# Substitutions in a minibinder against a thioredoxin domain-containing protein

The target was a thioredoxin domain-containing protein from the Patescibacteria group, possibly one domain of a larger chain.

Target sequence: MALLEFYGETCPHCVEMMPIIDKLIAEGVAIEKLEVWNNEENAKKMNEVNQNRCPGVPFFLNTKSDQWICGGTDEATLRLWAAGEKIQN

Starting minibinder, 88 residues: SKKNIKFYMSLFKNKPIKSKKEFLRLMEIFLRELKKYASESIYKEARFIKLMAEEADNFEPYLEAFREHVLDDLERELEEDLRRRARR

Here is the predicted structure of the unmutated complex.
């Protein structure tokens, strides 16, 4: 399962998302967190999969469904994303 | 200096930047000023945007992200600094 969150450690919107992400992880949702502000290798990975969809963080990508979210979002949308269900981009 | 920060803020806000080469060149210069005088968070976001733009086919979304997030945050930082000085 490749649910990816690309984030910046001190990015305000990313910090705001952390409680929601932690909750989903605690529930067993297998989200892989990839920090890109301090990790050039992860930033290159983001660029490789981004397809010019998101010029910043946070960026959420479901690699099975190709559903993505650019920027902060609410818990309901994030749950649909994790499930591969249709979301508004 | 802070004069240089304000100069580049104005340049990015007010002047058309027409090419990827021009955008990256200005970012390289501005990043040196941001590293010296801006918060670490603002510098890191700006550096990340430049890094992503280098590999992108279309630079314009990165220019807009820089304007909307980095410059807005930087403007607030400078305003907060002025308020701290005014409080004594």
């Amino acid at each position: 399962m490749a649910l990816l969150e690309f984030y910046g450690e001190t990015c305000p919107h990313c910090v705001e998302m952390m409680p929601i992400i932690d909750k989903l992880i605690a529930e067993g949702v297998a989200i892989e967190k990839l920090e890109v502000w301090n990790n050039e290798e992860n930033a290159k990975k983001m660029n490789e999969v981004n397809q010019n969809r998101c010029p910043g963080v946070p960026f959420f990508l479901n690699t099975k469904s190709d559903q993505w979210i650019c920027g902060g979002t609410d818990e309901a949308t994030l749950r649909l994303w994790a499930a591969g269900e249709k979301i508004q981009n | 200096s802070k004069k240089n920060i304000k100069f580049y803020m104005s340049l990015f806000k007010n002047k058309p930047i027409k090419s990827k080469k021009e955008f990256l060149r200005l970012m390289e210069i501005f990043l040196r000023e941001l590293k010296k005088y801006a918060s670490e968070s603002i510098y890191k976001e700006a550096r990340f945007i430049k890094l992503m733009a280098e590999e992108a086919d279309n630079f314009e979304p990165y220019l807009e992200a820089f304007r909307e997030h980095v410059l807005d945050d930087l403007e607030r930082e400078l305003e907060e600094d002025l308020r701290r000085r005014a409080r004594r």

The target site included a loop carrying Val36, Trp37 and Asn38, a helix bearing Ala43, Met46 and Asn47, and a loop running from Gln51 to Val57. All structures and binding effects described here came from computation, and none was measured experimentally.

In the starting binder, Phe48 of helix 3 lay among largely nonpolar target residues, with Lys44 and Glu45 against target Trp37 and Met52 against the target helix. From helix 4, Tyr62 and Ala65 rested on target Pro55. Each trial applied substitutions to the running best binder, initially this design.

## 1. Glu45Arg

Glu45Arg pushed predicted binding downward. Glu45 had packed against target Trp37, whereas the variant could not be placed reliably on the target. The longer side chain or reversed charge may have suited this spot poorly, and Glu45 was kept.

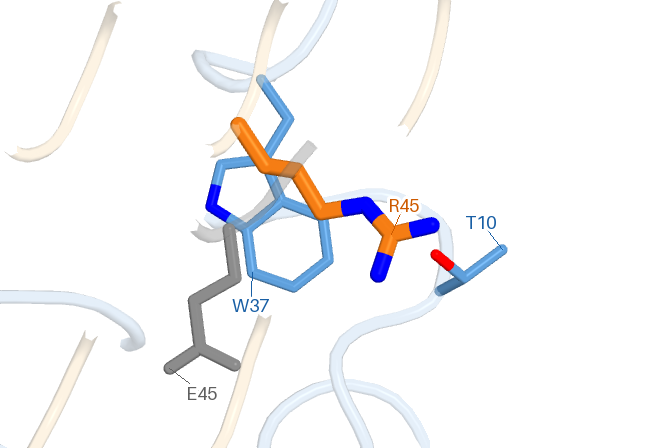
Glu45Arg near target Thr10 and Trp37, with the old side chain gray, the new one orange and target residues blue. Throughout, dashed lines are the polar contacts of just the one model drawn; the discussion ignores those that don't recur across predictions.

## 2. Phe48Glu

For Phe48Glu, the computed result was a large loss of binding relative to the running best. Phe48 had contacted target Val36, Trp37, Ala43, Met46, Gly56 and Val57, and no dependable complex emerged without it. Glutamate probably both sacrificed the ring's packing and brought charge into a nonpolar patch. Phe48 stayed.

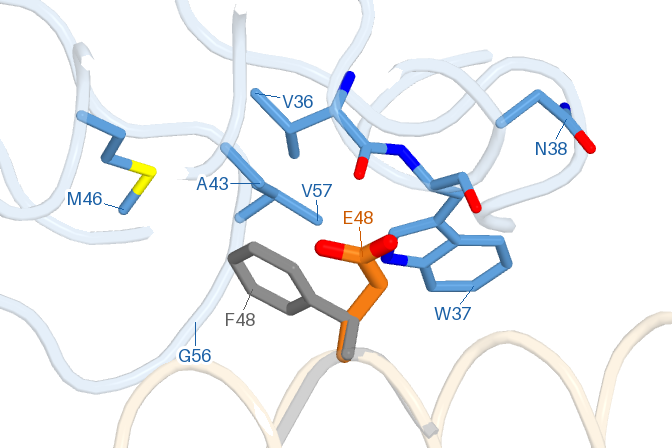
Phe48Glu laid onto the earlier design's pose, with target Val36, Trp37, Ala43 and Met46.

## 3. Lys44Met

Against the running best, Lys44Met was predicted to leave binding about unchanged. Methionine preserved the packing on target Trp37 but lost the contact with target Asn38, including its hydrogen bond. Binder Ser41 also lost its bond to the target Thr10 backbone. These bonds apparently added little, or methionine compensated for them. The binder retained Lys44.

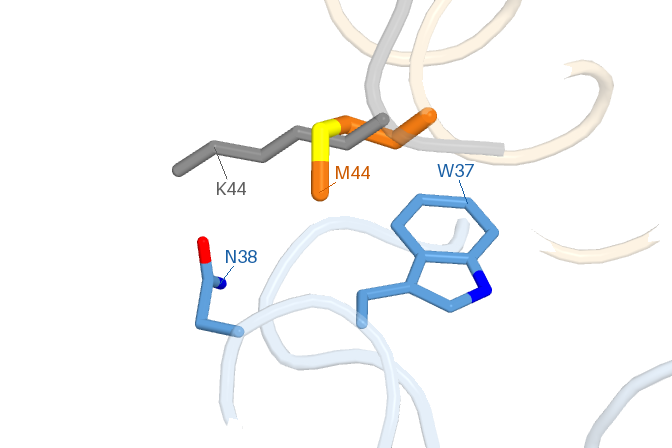
Lys44Met beside target Trp37 and Asn38.

## 4. Tyr62Leu

Given Tyr62Leu, modelled binding dropped. Tyr62 had rested on target Pro55, and the leucine variant's placement was uncertain. Aromatic rings often stack well against proline, an interaction that a branched aliphatic side chain may not have reproduced. The substitution was discarded.

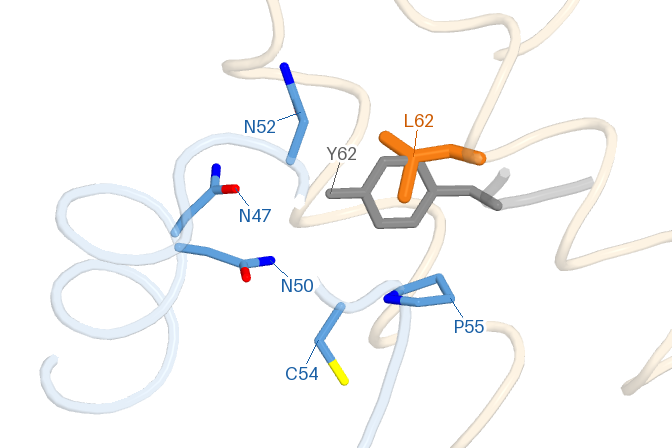
Tyr62Leu with target Asn52, Cys54 and Pro55.

## 5. Leu51Phe

Applied to the running best, Leu51Phe strongly favored predicted binding and was carried forward. Leucine had only grazed target Glu40, Ala43 and Asn47, while phenylalanine packed against target Ala43 and Lys44. The larger ring plausibly closed a gap against the target helix. Elsewhere, binder Tyr62 gained a hydrogen bond to target Asn52, although Phe48 lost contact with target Val57 and Met52 with target Met46.

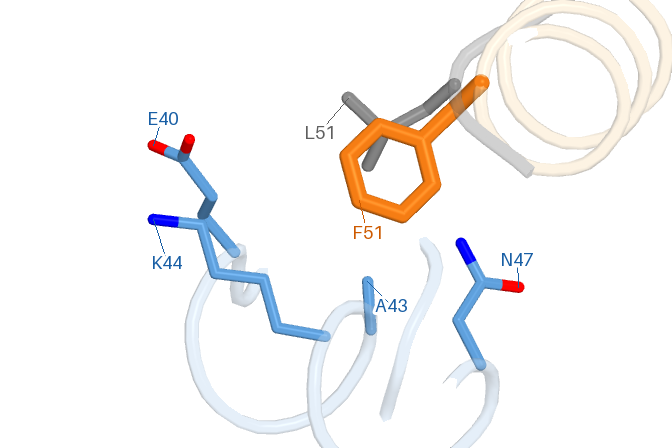
Leu51Phe with target Glu40, Ala43, Lys44 and Asn47.

## 6. Met9Phe/Ile29Glu/Pro61Asp/Phe66Val

Met9Phe/Ile29Glu/Pro61Asp/Phe66Val moved expected binding downward and was rejected. Binder positions 9 and 29 had no persistent target contact, and 61 and 66 had marginal contact at most. Hydrogen bonds to target Trp37 and Asn52 disappeared, while others formed to target Thr10 and Asn47. Replacing hydrophobic residues may have disturbed the binder's own packing, but no single cause was isolated.

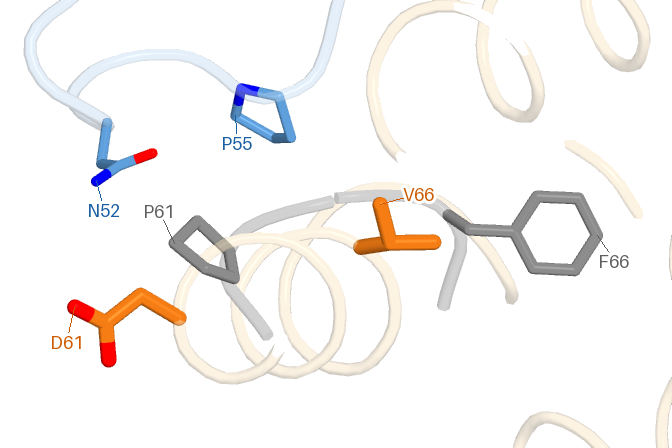
Pro61Asp/Phe66Val near target Asn52 and Pro55, with the old binder laid onto the new pose.

## 7. Glu55Arg

The Glu55Arg variant showed a loss of predicted binding relative to the running best and was set aside. Both side chains packed on target Asn47. Binder Met52 left target Pro55, and Tyr62 lost its hydrogen bond to target Asn52, but packing was gained elsewhere, so the contacts gave no clear explanation.

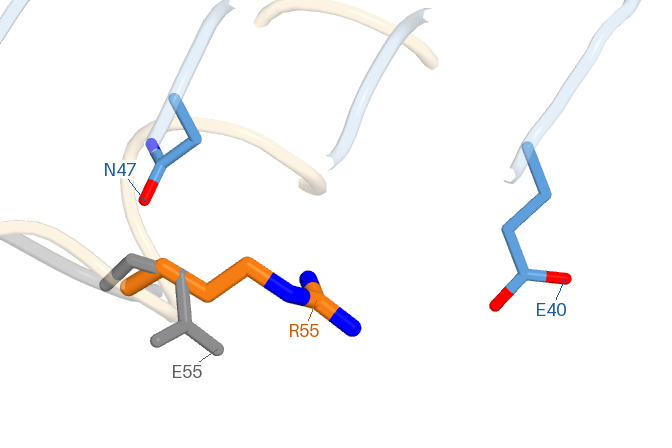
Glu55Arg beside target Glu40 and Asn47.

## 8. Pro61Glu

Against the running best, Pro61Glu was predicted to give a poorer binder and was not adopted. Proline had skimmed target Pro55, and glutamate made only glancing contact with target Asn52 and Pro55. Binder Glu55 lost its packing on target Asn47, while Phe48 and Met52 regained earlier contacts. The new charge may have lacked a firm partner in this setting.

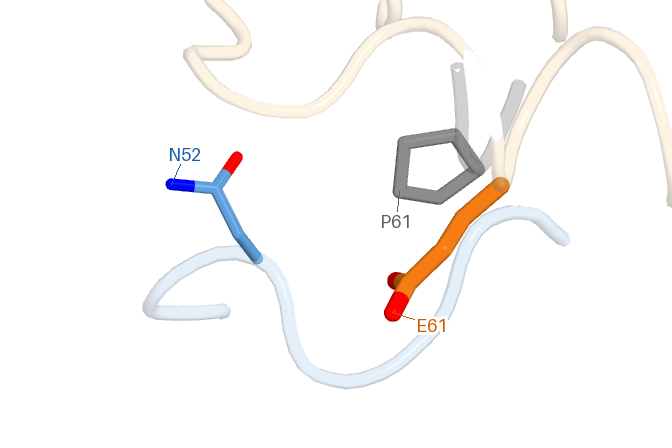
Pro61Glu near target Asn52.

## 9. Tyr62Asn

With Tyr62Asn, computed binding fell. Asparagine lost tyrosine's hydrogen bond to target Asn52 and scarcely reached target Pro55, which binder Met52 also ceased to contact. Together with the leucine result, this suggested that the position needed the ring's reach and flat surface. Tyr62 remained.

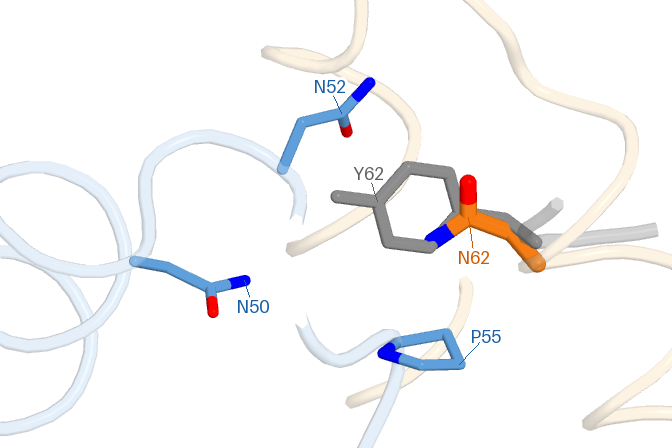
Tyr62Asn with target Asn50, Asn52 and Pro55.

## 10. Met52Leu

Applied to the running best, Met52Leu favored modelled binding and was retained alongside Phe51. Leucine contacted target Asn47 and Pro55, as methionine had. Nearby, binder Phe48 regained target Val57 and Phe51 reached target Asn47. The shorter, less flexible side chain may have let helix 3 sit more snugly.

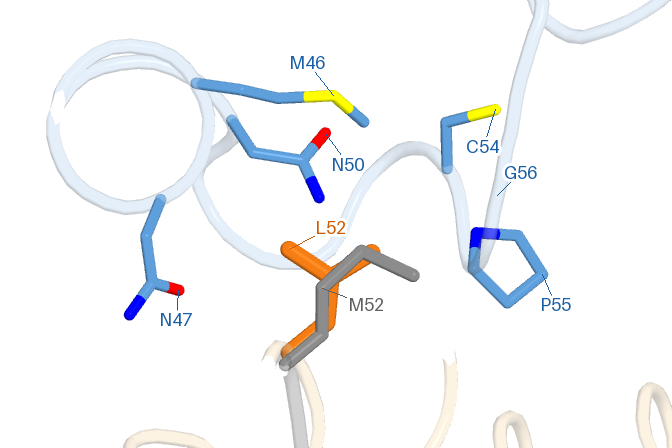
Met52Leu with target Met46, Asn47, Asn50 and Pro55.

## 11. Phe51Lys

Phe51Lys pushed predicted binding sharply downward. Lysine formed a salt bridge with target Glu40 but gave up the ring's packing on target Ala43, Lys44 and Asn47. An ion pair competing with water was probably a poor exchange for that surface, and Phe51 was kept.

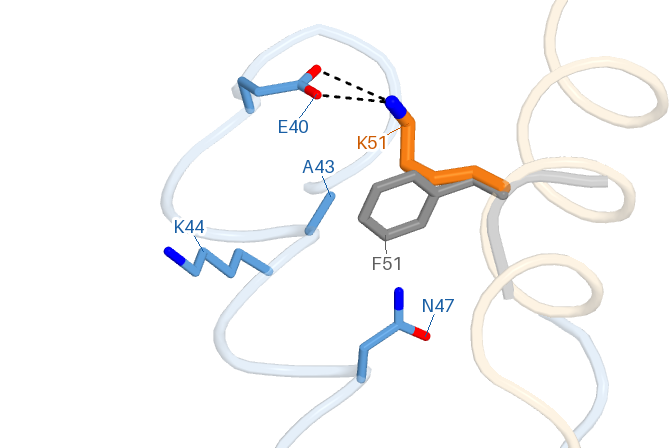
Phe51Lys with target Glu40, Ala43, Lys44 and Asn47.

## 12. Leu26Lys/Lys44Arg/Glu55Gln/Ala86Arg

For Leu26Lys/Lys44Arg/Glu55Gln/Ala86Arg, the result was a loss of computed binding, and the running best stood. Arg44 preserved the contacts with target Trp37 and Asn38, and Gln55 the contact with target Asn47. Binder positions 26 and 86 had no lasting target contact before or after. The interface contacts therefore did not explain the loss.

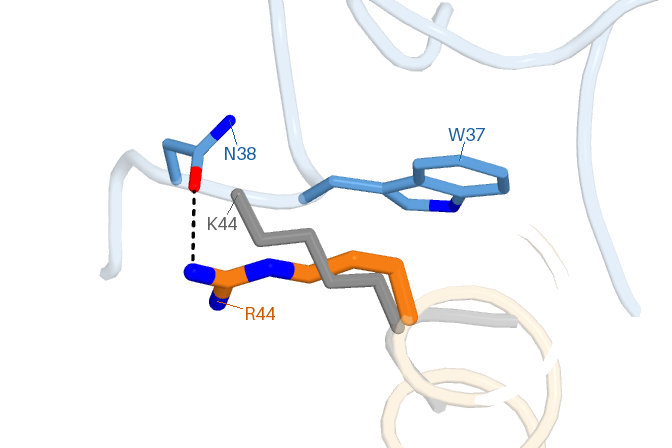
Lys44Arg beside target Trp37 and Asn38.

## 13. Tyr8Leu/Tyr37His/Glu55Arg/Pro61Glu

Against the running best, Tyr8Leu/Tyr37His/Glu55Arg/Pro61Glu was predicted to give a better binder, and all four substitutions were carried forward. Where Pro61 had only brushed target Pro55, Glu61 packed against target Asn52 and hydrogen-bonded to it. Arg55 kept the packing on target Asn47, and binder positions 8 and 37 still made no stable target contact.

Elsewhere, binder Asp57 gained a hydrogen bond to target Asn52, Ser41 gained one to target Thr10, and His69 met target Cys70. Binder Tyr62 lost its bond to target Asn52, and Phe51 its contact with target Asn47. Glu55Arg and Pro61Glu had each been unfavorable alone, before Leu52 was present, so their effects may have depended on context. No single substitution could be credited.

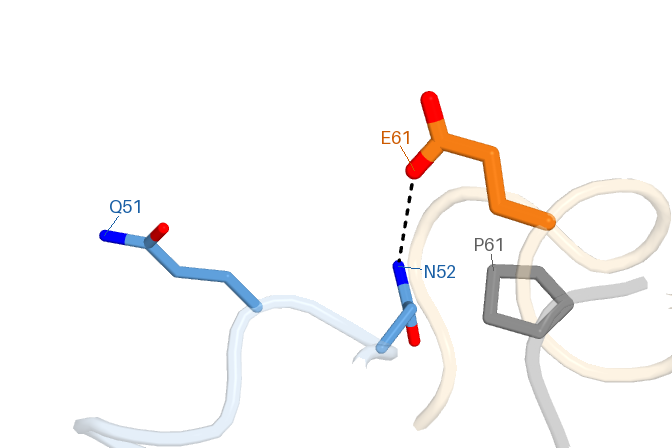
Pro61Glu near target Gln51 and Asn52, with the old binder laid onto the new pose.

## 14. Leu52Tyr

Given Leu52Tyr, expected binding dropped steeply. Tyrosine kept leucine's partners and added target Met46 and Asn50, with a hydrogen bond to the latter. However, binder Lys44, Phe48 and Arg55 lost packing on target Trp37, Gly56 and Asn47, respectively. The bulky ring may have won local contacts by displacing the rest of helix 3. Leu52 stayed.

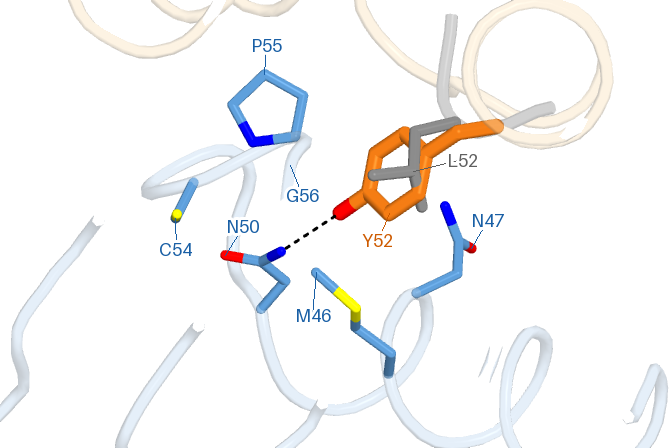
Leu52Tyr with target Met46, Asn47, Asn50 and Pro55.

## 15. Phe48Met/Asp57Tyr/Ala65Thr/Glu77Leu

Applied to the running best, Phe48Met/Asp57Tyr/Ala65Thr/Glu77Leu strongly disfavored predicted binding and was discarded. The original residues had engaged the target's nonpolar patch, Asn52, Pro55 and Pro12, respectively, and the variant had no reliable bound arrangement. Removing Phe48 was a plausible contributor, but its effect could not be separated from the others.

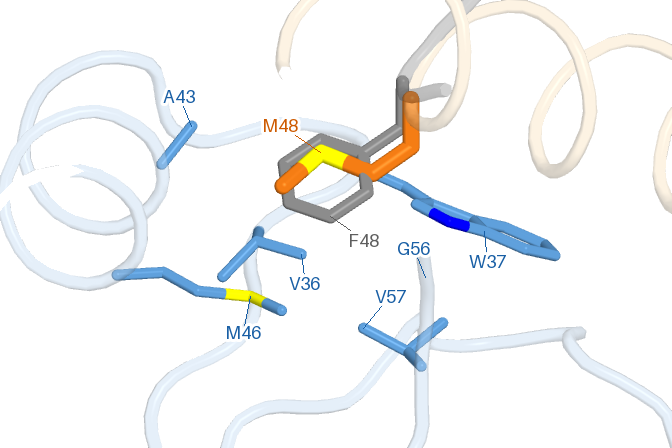
Phe48Met with target Val36, Trp37, Ala43 and Met46.

## 16. Glu45Tyr

Glu45Tyr drove modelled binding far downward and was rejected. Tyrosine packed on target Trp37 just as glutamate had, so the contacts left the loss unexplained. With arginine also unfavorable, glutamate's charge or smaller size may have mattered.

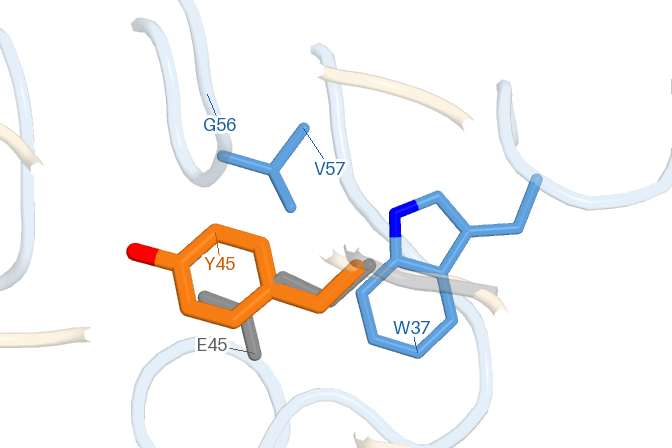
Glu45Tyr with target Trp37, Gly56 and Val57.

## 17. Lys44Trp/Phe48Arg/Phe51Trp/Arg76Thr

For Lys44Trp/Phe48Arg/Phe51Trp/Arg76Thr, the prediction was a large loss of binding, and the running best was retained. Binder Lys44, Phe48 and Phe51 had covered the target's Trp37 loop and adjoining helix, while Arg76 had no consistent contact. The variant could not be positioned with confidence. Charge at binder position 48 or crowding by the tryptophans could have contributed, though neither was isolated here.

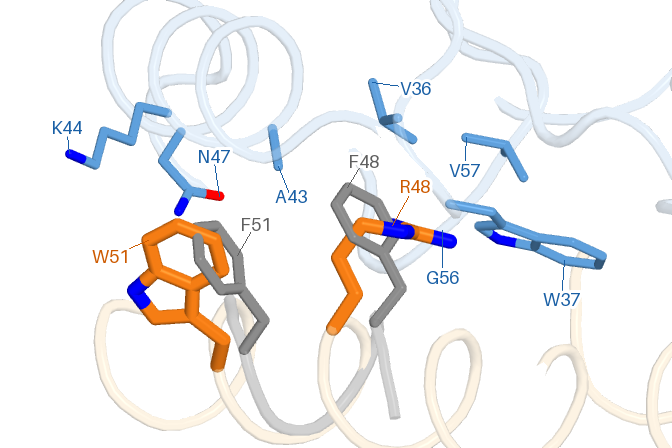
Phe48Arg/Phe51Trp with target Val36, Trp37, Ala43, Lys44 and Asn47.

## 18. Ile49Gln

Against the running best, Ile49Gln was predicted to give a much poorer binder and was not kept. Ile49 had only lightly touched target Pro55, yet the variant yielded no trustworthy complex. Direct contact did not account for so large an effect; isoleucine may instead have supported the binder's fold behind Phe48 and Leu52.

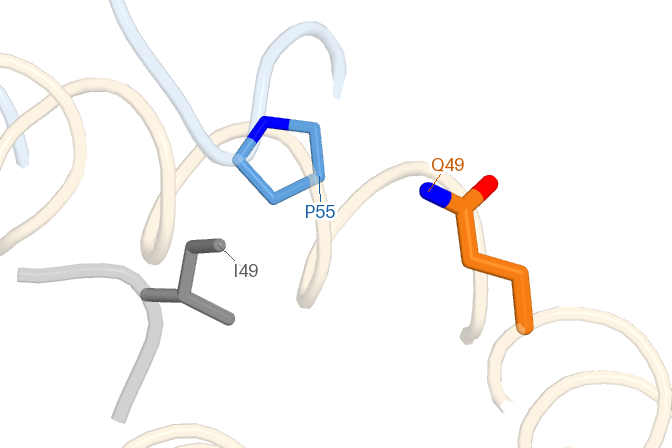
Ile49Gln laid onto the earlier design's pose, near target Pro55.

## The final design

The overall best design came from trial 13 and carried Tyr8Leu/Tyr37His/Leu51Phe/Met52Leu/Glu55Arg/Pro61Glu. It was predicted to bind far better than the starting design, with a confidently modelled interface.

Final sequence: SKKNIKFLMSLFKNKPIKSKKEFLRLMEIFLRELKKHASESIYKEARFIKFLAERADNFEEYLEAFREHVLDDLERELEEDLRRRARR

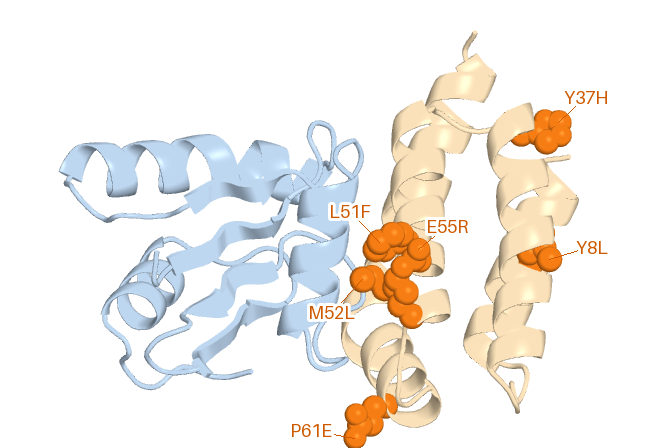
The whole final complex, with the target pale blue, the binder pale orange and side chains that differ from the start as orange spheres.

## What the target wants from a binder

The predictions favored a closely fitted hydrophobic face on binder helix 3: phenylalanine at 48 in the patch around target Trp37 and Met46, phenylalanine at 51 against target Ala43 and Lys44, and leucine at 52 against target Asn47 and Pro55. They also favored keeping aromatic Tyr62 on target Pro55, acidic Glu45 beside target Trp37, and hydrophobic Ile49 in the binder despite its slight contact.

Polar contacts were more conditional. Binder position 44 tolerated methionine, which preserved packing on target Trp37. Binder Arg55 and Glu61 were favored only within a combination in which Asp57 and Glu61 both hydrogen-bonded to target Asn52.

The predictions argued against charge at binder positions 48 and 51, a bulky ring at 52, arginine or tyrosine at 45, a polar replacement at 49, and removal of the ring at 62. A new salt bridge or hydrogen bond did not rescue predicted binding when the central packing was disrupted.